The target is an OmpA-like domain-containing protein from unclassified Deltaproteobacteria, and the sequence used here may be one domain of it. The site of interest combines helices, β-strands and nearby loops.

Target sequence: MPLLDKIAISISRYANTLRIEGHTDNVAINSPAFPSNWELSTARANSIVHYLIEKHGFKGAKLSVTGYAEYRPIADNASEAGRKLNRRVDIVMLSRKGAQGEALKFDGE

The binder is a nanobody of 112 residues, starting from this sequence: EVQLVESGGGLVQAGGSLRLSCVASGIDVEKSLLAWYRQPPGNERDWVATIYDDILVYADSVKGRFTVSRDNAKNTLYLQMNSLEPEDTATYYCWDYQNNIWGQGTLVTVSS

Predicted structure:
Amino acid sequence: MPLLDKIAISISRYANTLRIEGHTDNVAINSPAFPSNWELSTARANSIVHYLIEKHGFKGAKLSVTGYAEYRPIADNASEAGRKLNRRVDIVMLSRKGAQGEALKFDGE
Amino acid sequence: EVQLVESGGGLVQAGGSLRLSCVASGIDVEKSLLAWYRQPPGNERDWVATIYDDILVYADSVKGRFTVSRDNAKNTLYLQMNSLEPEDTATYYCWDYQNNIWGQGTLVTVSS
């Protein structure tokens, strides 16, 4: 999707280190590829890292990956709507220095 | 006829919490690239967070304290703000990237 590319391009203009955080809902998984939600969440984050490096030339030294499994929910796992919100990737642009008005410019007028 | 309407701002003491809402019409929040920005008094707008599909991007200054989410059935974008600090005082705006439409904003004041 072109919008994902625009996010990557906007992020790439900054020297920030990025932390890529993978998350799952609380539905247990146990398969050969993903023995637990720990593996699944880490793999979700890894997919974004590979995309950033391979498609947008991000430097690996500026990236880190963390999987949180189901233990950092942002919505109630009791509903399907909440579980959908929890199945996500968070990208954190780690600040070296405060340039608040210039942190990220998504075509900001 | 894209419209975004923010609400939920107010006065809160440091350490407190607020949840902002951005009700959208004319777009589908599920398929949109949407963002929260804030404008501190006397300053320029600062980016806070962005959501697109299952990818959320946060400024370091708010990660861990602020959470973006949405309710597709209500076509509404949310910003949950916890552990508020006086530096979070600002008018908060939601923004739709594709149409370049801003809401009118909702004021958040954090007292020490």

Residues are numbered sequentially along each chain, without an antibody numbering scheme. All structures and binding effects are computed estimates that experiments would have to confirm. The starting design has no reliably predicted position on the target.

## Candidate 1: position 97

Against the target, the tyrosine 97 to tryptophan variant is predicted to perform worse than the starting design. The mutation enlarges an aromatic side chain in CDR3, the third binding loop. Neither version settles convincingly on the target, so contacts cannot explain the difference.

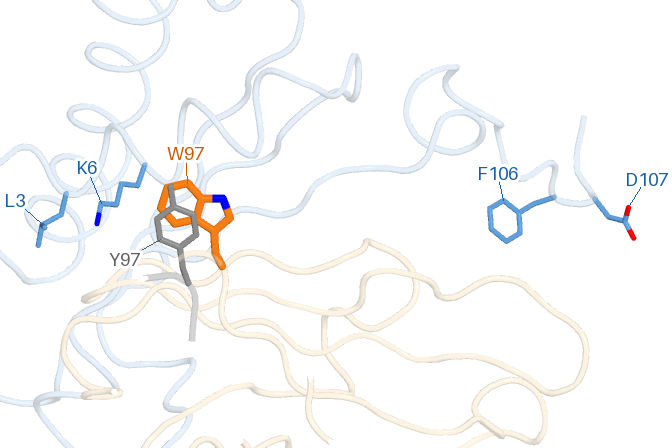
Tyrosine 97 to tryptophan, with the old side chain in gray, the new one in orange, and target Leu3, Lys6, Phe106 and Asp107 in blue. The close-ups each come from a single predicted structure, whose polar contacts are dashed; the text goes by what most predictions agree on, which may be fewer bonds.

## Candidate 2: position 95

With tryptophan 95 changed to aspartate, interaction with the target is expected to be disfavoured. A large ring in CDR3 gives way to a small acid, and the binder's placement remains uncertain.

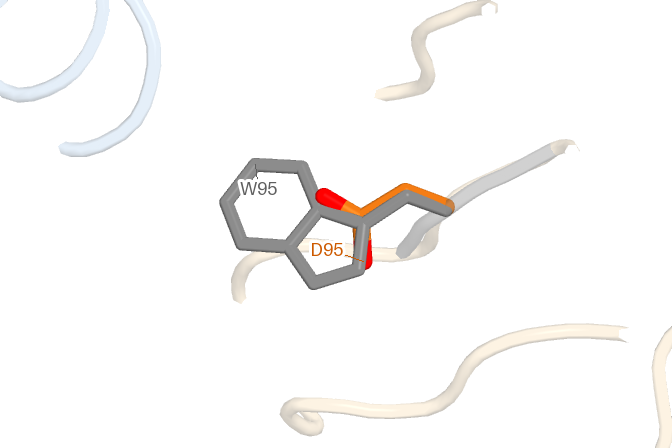
Tryptophan 95 to aspartate, with the old binder laid onto the new pose and no target residue near enough to draw.

## Candidate 3: position 100

Mutating asparagine 100 to aspartate lowers predicted binding. This adds negative charge to CDR3 with little change in shape, but there is no dependable interface in which to interpret it.

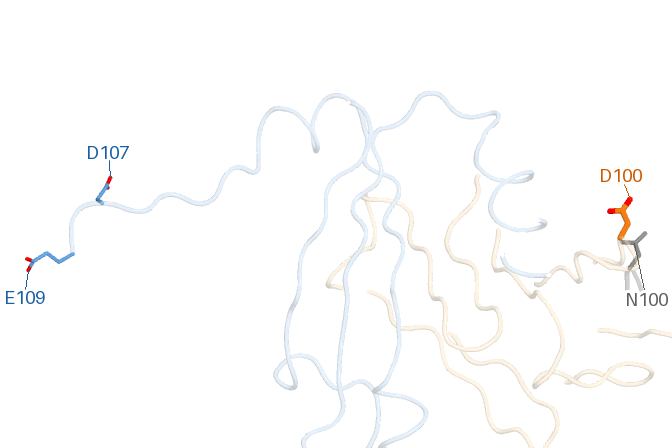
Asparagine 100 to aspartate, with target Asp107 and Glu109.

## Candidate 4: position 100

The asparagine 100 to tyrosine variant is computed to perform worse than the starting design. An aromatic ring here, like the acid, leaves the complex poorly defined.

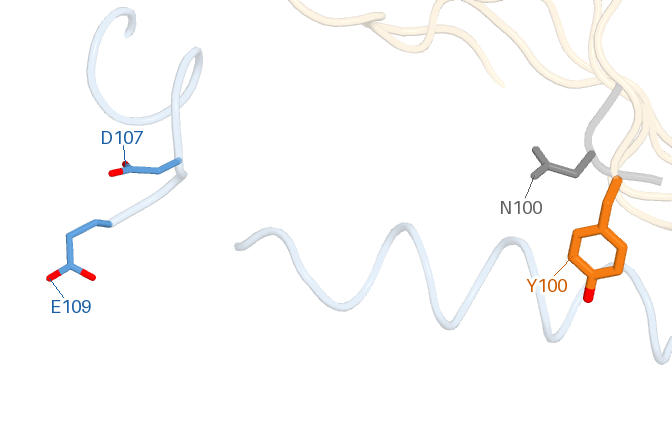
Asparagine 100 to tyrosine, with target Asp107 and Glu109.

## Candidate 5: position 33

With leucine 33 changed to tyrosine, the modelled interaction is disfavoured. CDR1 gains a larger, more polar side chain, but the binder's position is too doubtful to suggest a cause.

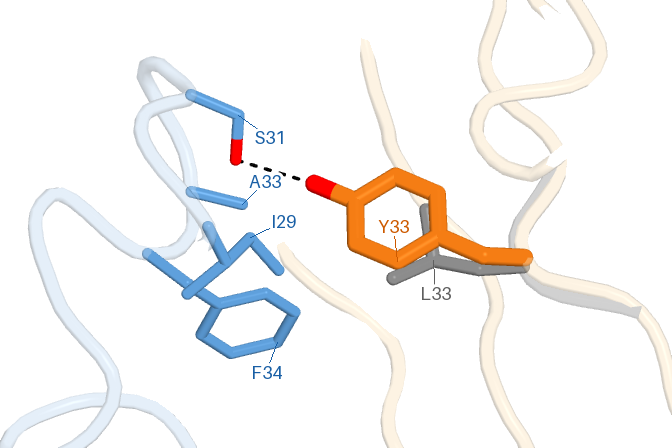
Leucine 33 to tyrosine, with the old binder laid onto the new pose and target Ile29, Ser31, Ala33 and Phe34 drawn.

## Candidate 6: position 95

Mutating tryptophan 95 to lysine is expected to lower binding, again without a reliable complex. Both charged replacements fare worse than tryptophan, perhaps because the nanobody itself benefits from a hydrophobic residue here. The starting design remains the best so far.

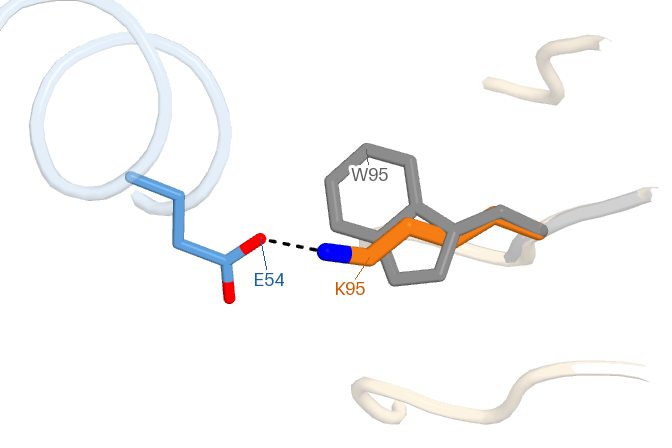
Tryptophan 95 to lysine, with the old binder laid onto the new pose and target Glu54 drawn.

## Candidate 7: positions 31 and 58

The variant combining lysine 31 to glutamate and tyrosine 58 to tryptophan is predicted to perform far better than the starting design. A defined interface now appears. In CDR2, Trp58 lies against target Asp90, and its backbone forms hydrogen bonds with the backbones of target Ile91 and Met93, as when neighbouring β-strands pair. Glu31, in CDR1, only grazes target Leu3.

The broad indole ring may help seat the paired strand, although this comparison cannot separate the two mutations. Both are carried forward.

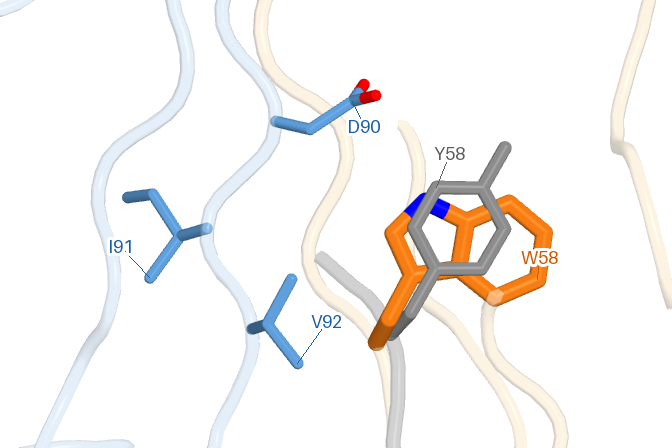
Tyrosine 58 to tryptophan, with target Asp90, Ile91 and Val92.

## Candidate 8: position 52

With tyrosine 52 changed to alanine, interaction is predicted to be favoured over that of the best design so far. The CDR2 tyrosine rests against target Leu3 and Ile7, whereas alanine reaches only Leu3. Binder Ile55 and Val57 now take up contact with Ile7. Meanwhile, binder Leu33 and Gln98 lose their packing against target Leu3, and Ile55 leaves target Ile48.

Removing the ring plausibly lets the branched side chains of CDR2 fit more closely against the hydrophobic face of the target helix. Ala52 is kept, joining Glu31 and Trp58.

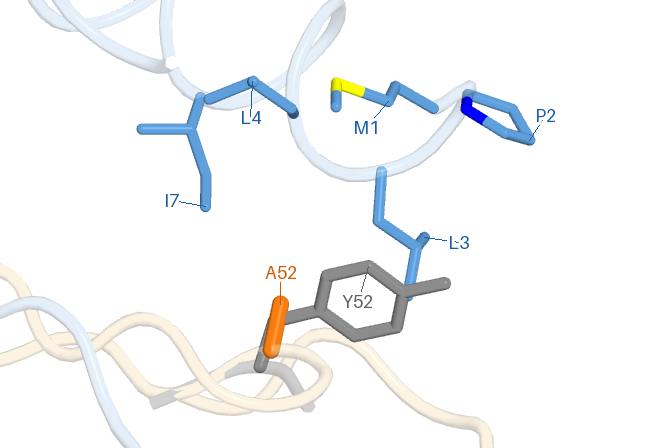
Tyrosine 52 to alanine, with target Met1, Pro2, Leu3, Leu4 and Ile7.

## Candidate 9: positions 33 and 53

Introducing leucine 33 to lysine together with aspartate 53 to asparagine lowers predicted binding. Leu33 brushes target Leu3, Lys6 and Ile7. Lysine instead presses against Ile7, hydrogen-bonds to target Ser10 and forms a salt bridge with target Asp107. Binder residue 53 contacts Leu3 in either form.

Elsewhere, binder Glu44 gains a salt bridge with target Lys105, and binder Trp47 meets target Leu104 and Phe106, but binder Asp60 loses its hydrogen bond to target Ser95. Added contacts thus need not improve a design. Confining a charged lysine beside a hydrophobic surface may be costly, though either mutation could be responsible. Neither is kept.

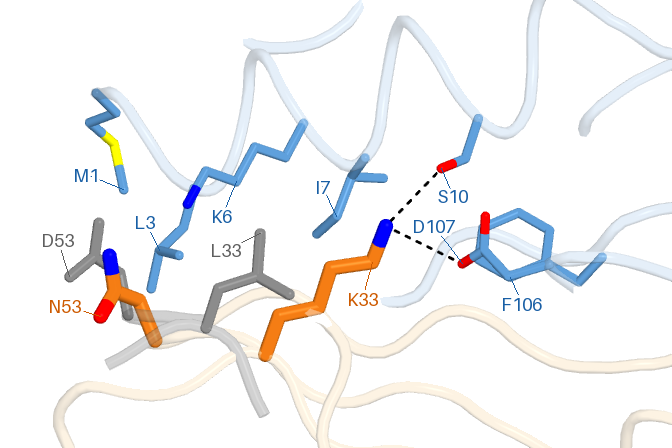
Leucine 33 to lysine and aspartate 53 to asparagine, with target residues including Leu3, Ile7, Ser10 and Asp107.

## Candidate 10: position 56

The leucine 56 to alanine variant is computed to perform on par with the best design so far. Either residue makes backbone hydrogen bonds with target Val89 and Ile91, which suggests that this CDR2 position works mainly through its main chain. Binder Trp58 gains a hydrogen bond to target Asp90, while binder Asp60 and Lys63 gain packing against target Val92 and Asp90, respectively. With no net benefit, Leu56 stays.

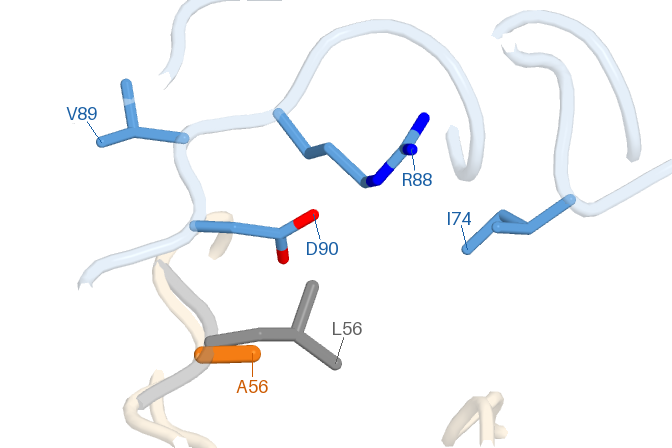
Leucine 56 to alanine, with target Ile74, Arg88, Val89 and Asp90.

## Candidate 11: positions 56 and 97

With leucine 56 changed to glutamine and tyrosine 97 to leucine, interaction is expected to be disfavoured. Gln56 preserves the backbone bonds to target Val89 and Ile91. Tyr97 lies against target Lys6, but Leu97 gives this up and only skims target Ser10. New contacts from binder Trp47, Lys63 and Gln98 to target Ile11, Asp90 and Lys6, respectively, do not compensate.

An aromatic ring suits the long side chain of lysine, so its loss is a plausible cause, but a cost from the polar glutamine cannot be excluded. Both mutations are dropped.

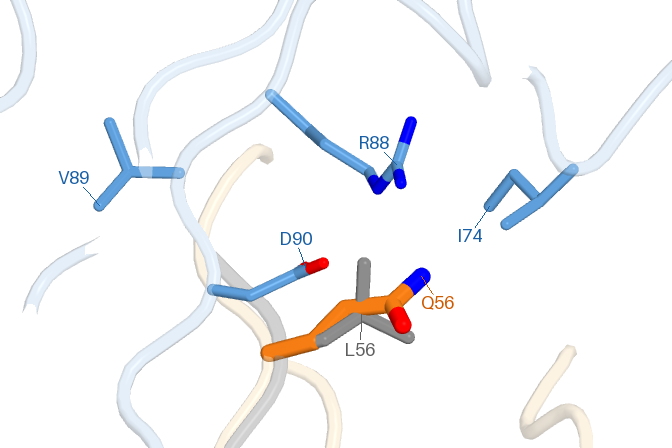
Leucine 56 to glutamine, with target Ile74, Arg88, Val89 and Asp90.

## Candidate 12: positions 32 and 33

Introducing serine 32 to histidine and leucine 33 to proline sharply lowers predicted binding. Ser32 lightly touches target Leu3, whereas His32 has no lasting contact. Pro33 sits against Leu3 but lacks leucine's slight reach to target Lys6 and Ile7.

The effects spread beyond CDR1. Binder Ile55 loses target Ile7, binder Val57 loses target Met93, and the hydrogen bond from binder Asp60 to target Ser95 disappears, although binder Lys63 gains packing against target Asp90. Proline restricts the backbone and histidine adds bulk, so either might reshape the loop and disturb neighbouring CDR2. The pair is discarded.

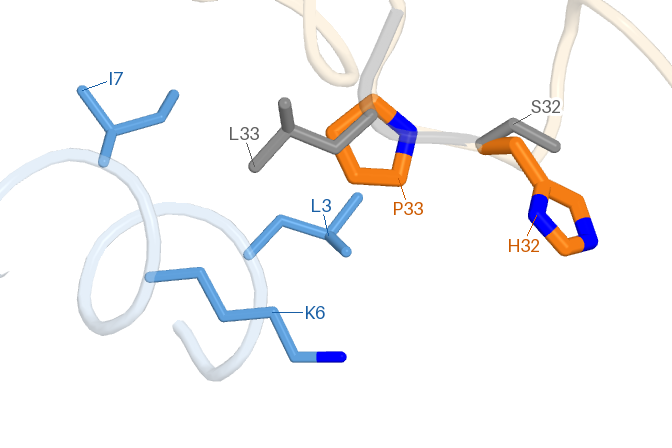
Leucine 33 to proline and serine 32 to histidine, with target Leu3, Lys6 and Ile7.

## Candidate 13: positions 30 and 58

The variant combining glutamate 30 to aspartate and tryptophan 58 to asparagine is predicted to perform far worse than the best design so far. Before mutation, Glu30 forms a salt bridge with target Lys84, and Trp58 lies against target Asp90 while pairing with the strand. Afterwards, the binder can no longer be placed reliably.

Aspartate keeps the charge but shortens the reach. Asparagine could still make backbone bonds, yet it lacks the ring's packing surface and is less suited to β-strands. Either change may contribute, and neither is retained.

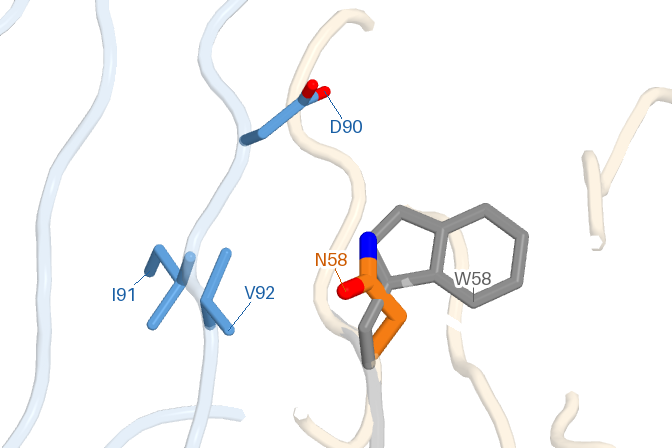
Tryptophan 58 to asparagine, with target Asp90, Ile91 and Val92.

## Candidate 14: positions 31 and 100

With glutamate 31 changed to lysine and asparagine 100 to aspartate, the modelled interaction is essentially unaffected. Residue 31 only grazes target Leu3 with either charge, and residue 100 makes no persistent contact in either form.

Restoring the original lysine at no evident cost suggests that the gain in candidate 7 comes mainly from Trp58, though that mutation is never tested alone. Asp100, unfavourable in the starting design, appears tolerated in this setting. The best design so far is unchanged.

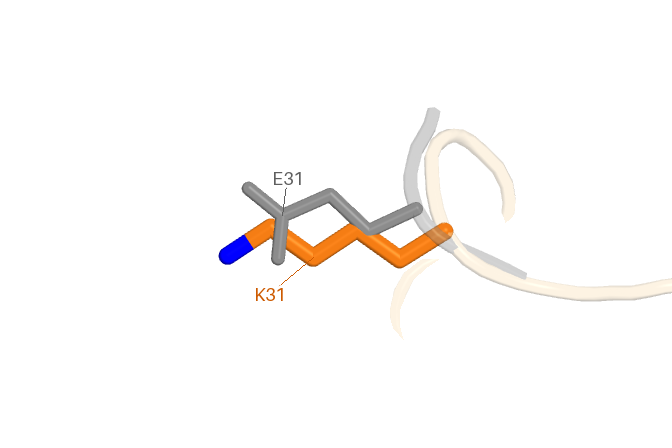
Glutamate 31 to lysine, with no target residue near enough to draw.

## Candidate 15: position 33

Mutating leucine 33 to tryptophan is expected to lower binding greatly. In place of leucine's light touch on the helix, tryptophan presses against target Lys6, Ile7 and Ser10. Binder Val57 loses contact with Ile7, and binder Asp60 loses its hydrogen bond to target Ser95. The large ring may act as a wedge, making local contacts at the expense of the fit along CDR2. Leu33 stays.

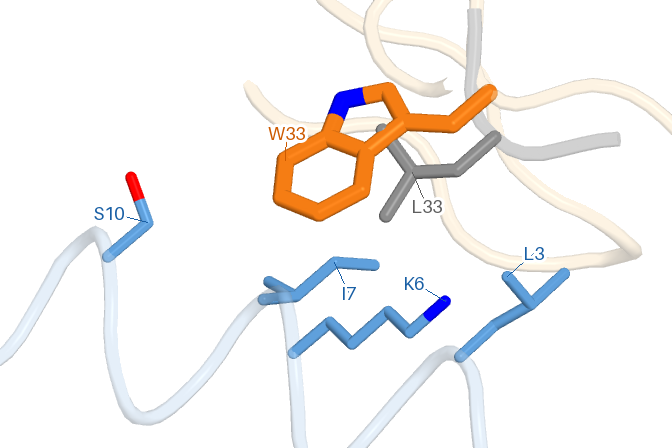
Leucine 33 to tryptophan, with target Leu3, Lys6, Ile7 and Ser10.

## Candidate 16: position 31

The glutamate 31 to aspartate variant is predicted to perform on par with the best design so far. Both acids make only glancing contact with target Leu3, consistent with a tolerant position at the rim of the interface. Glu31 is retained.

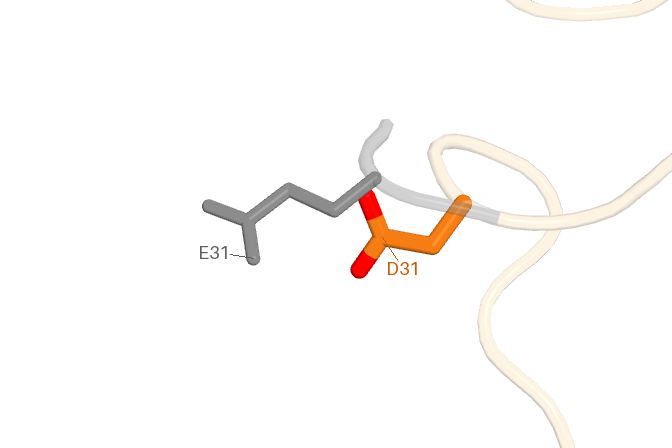
Glutamate 31 to aspartate, with no target residue near enough to draw.

## The resulting design

The best design overall is candidate 8, which carries lysine 31 to glutamate, tyrosine 52 to alanine and tyrosine 58 to tryptophan. It is predicted to bind far better than the starting design, through a confidently modelled interface.

Final sequence: EVQLVESGGGLVQAGGSLRLSCVASGIDVEESLLAWYRQPPGNERDWVATIADDILVWADSVKGRFTVSRDNAKNTLYLQMNSLEPEDTATYYCWDYQNNIWGQGTLVTVSS

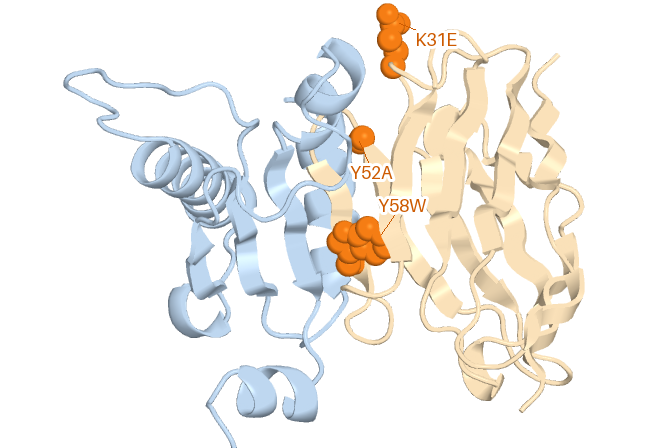
The whole final complex, with the target in pale blue, the binder in pale orange and side chains that differ from the start as orange spheres.

The predictions favour a binder that pairs CDR2 with the target strand from Val89 to Met93. Binder Asp54, Leu56 and Trp58, followed by framework Asp60, supply the backbone hydrogen bonds. Position 56 tolerates alanine, while position 58 appears to prefer tryptophan. Between them, branched hydrophobic residues suit positions 55 and 57, which together cover target Leu4, Ile7, Ile91 and Met93. A small residue at position 52 seems to give them room, and binder Trp47 adds packing against Met93.

Around this core, the favoured design has acidic Glu30 opposite target Lys84, basic Lys63 opposite target Glu21 and Asp90, Asp60 bonded to target Ser95, and aromatic Tyr97 against target Lys6. Position 31 accepts either charge. The predictions argue against charged residues at position 95 and bulky rings at positions 33 and 52. Lysine and proline at position 33 also warrant caution, although each is tested only alongside another mutation. Leucine remains the preferred residue there, probably because its light contact leaves the strand pairing and hydrophobic packing undisturbed.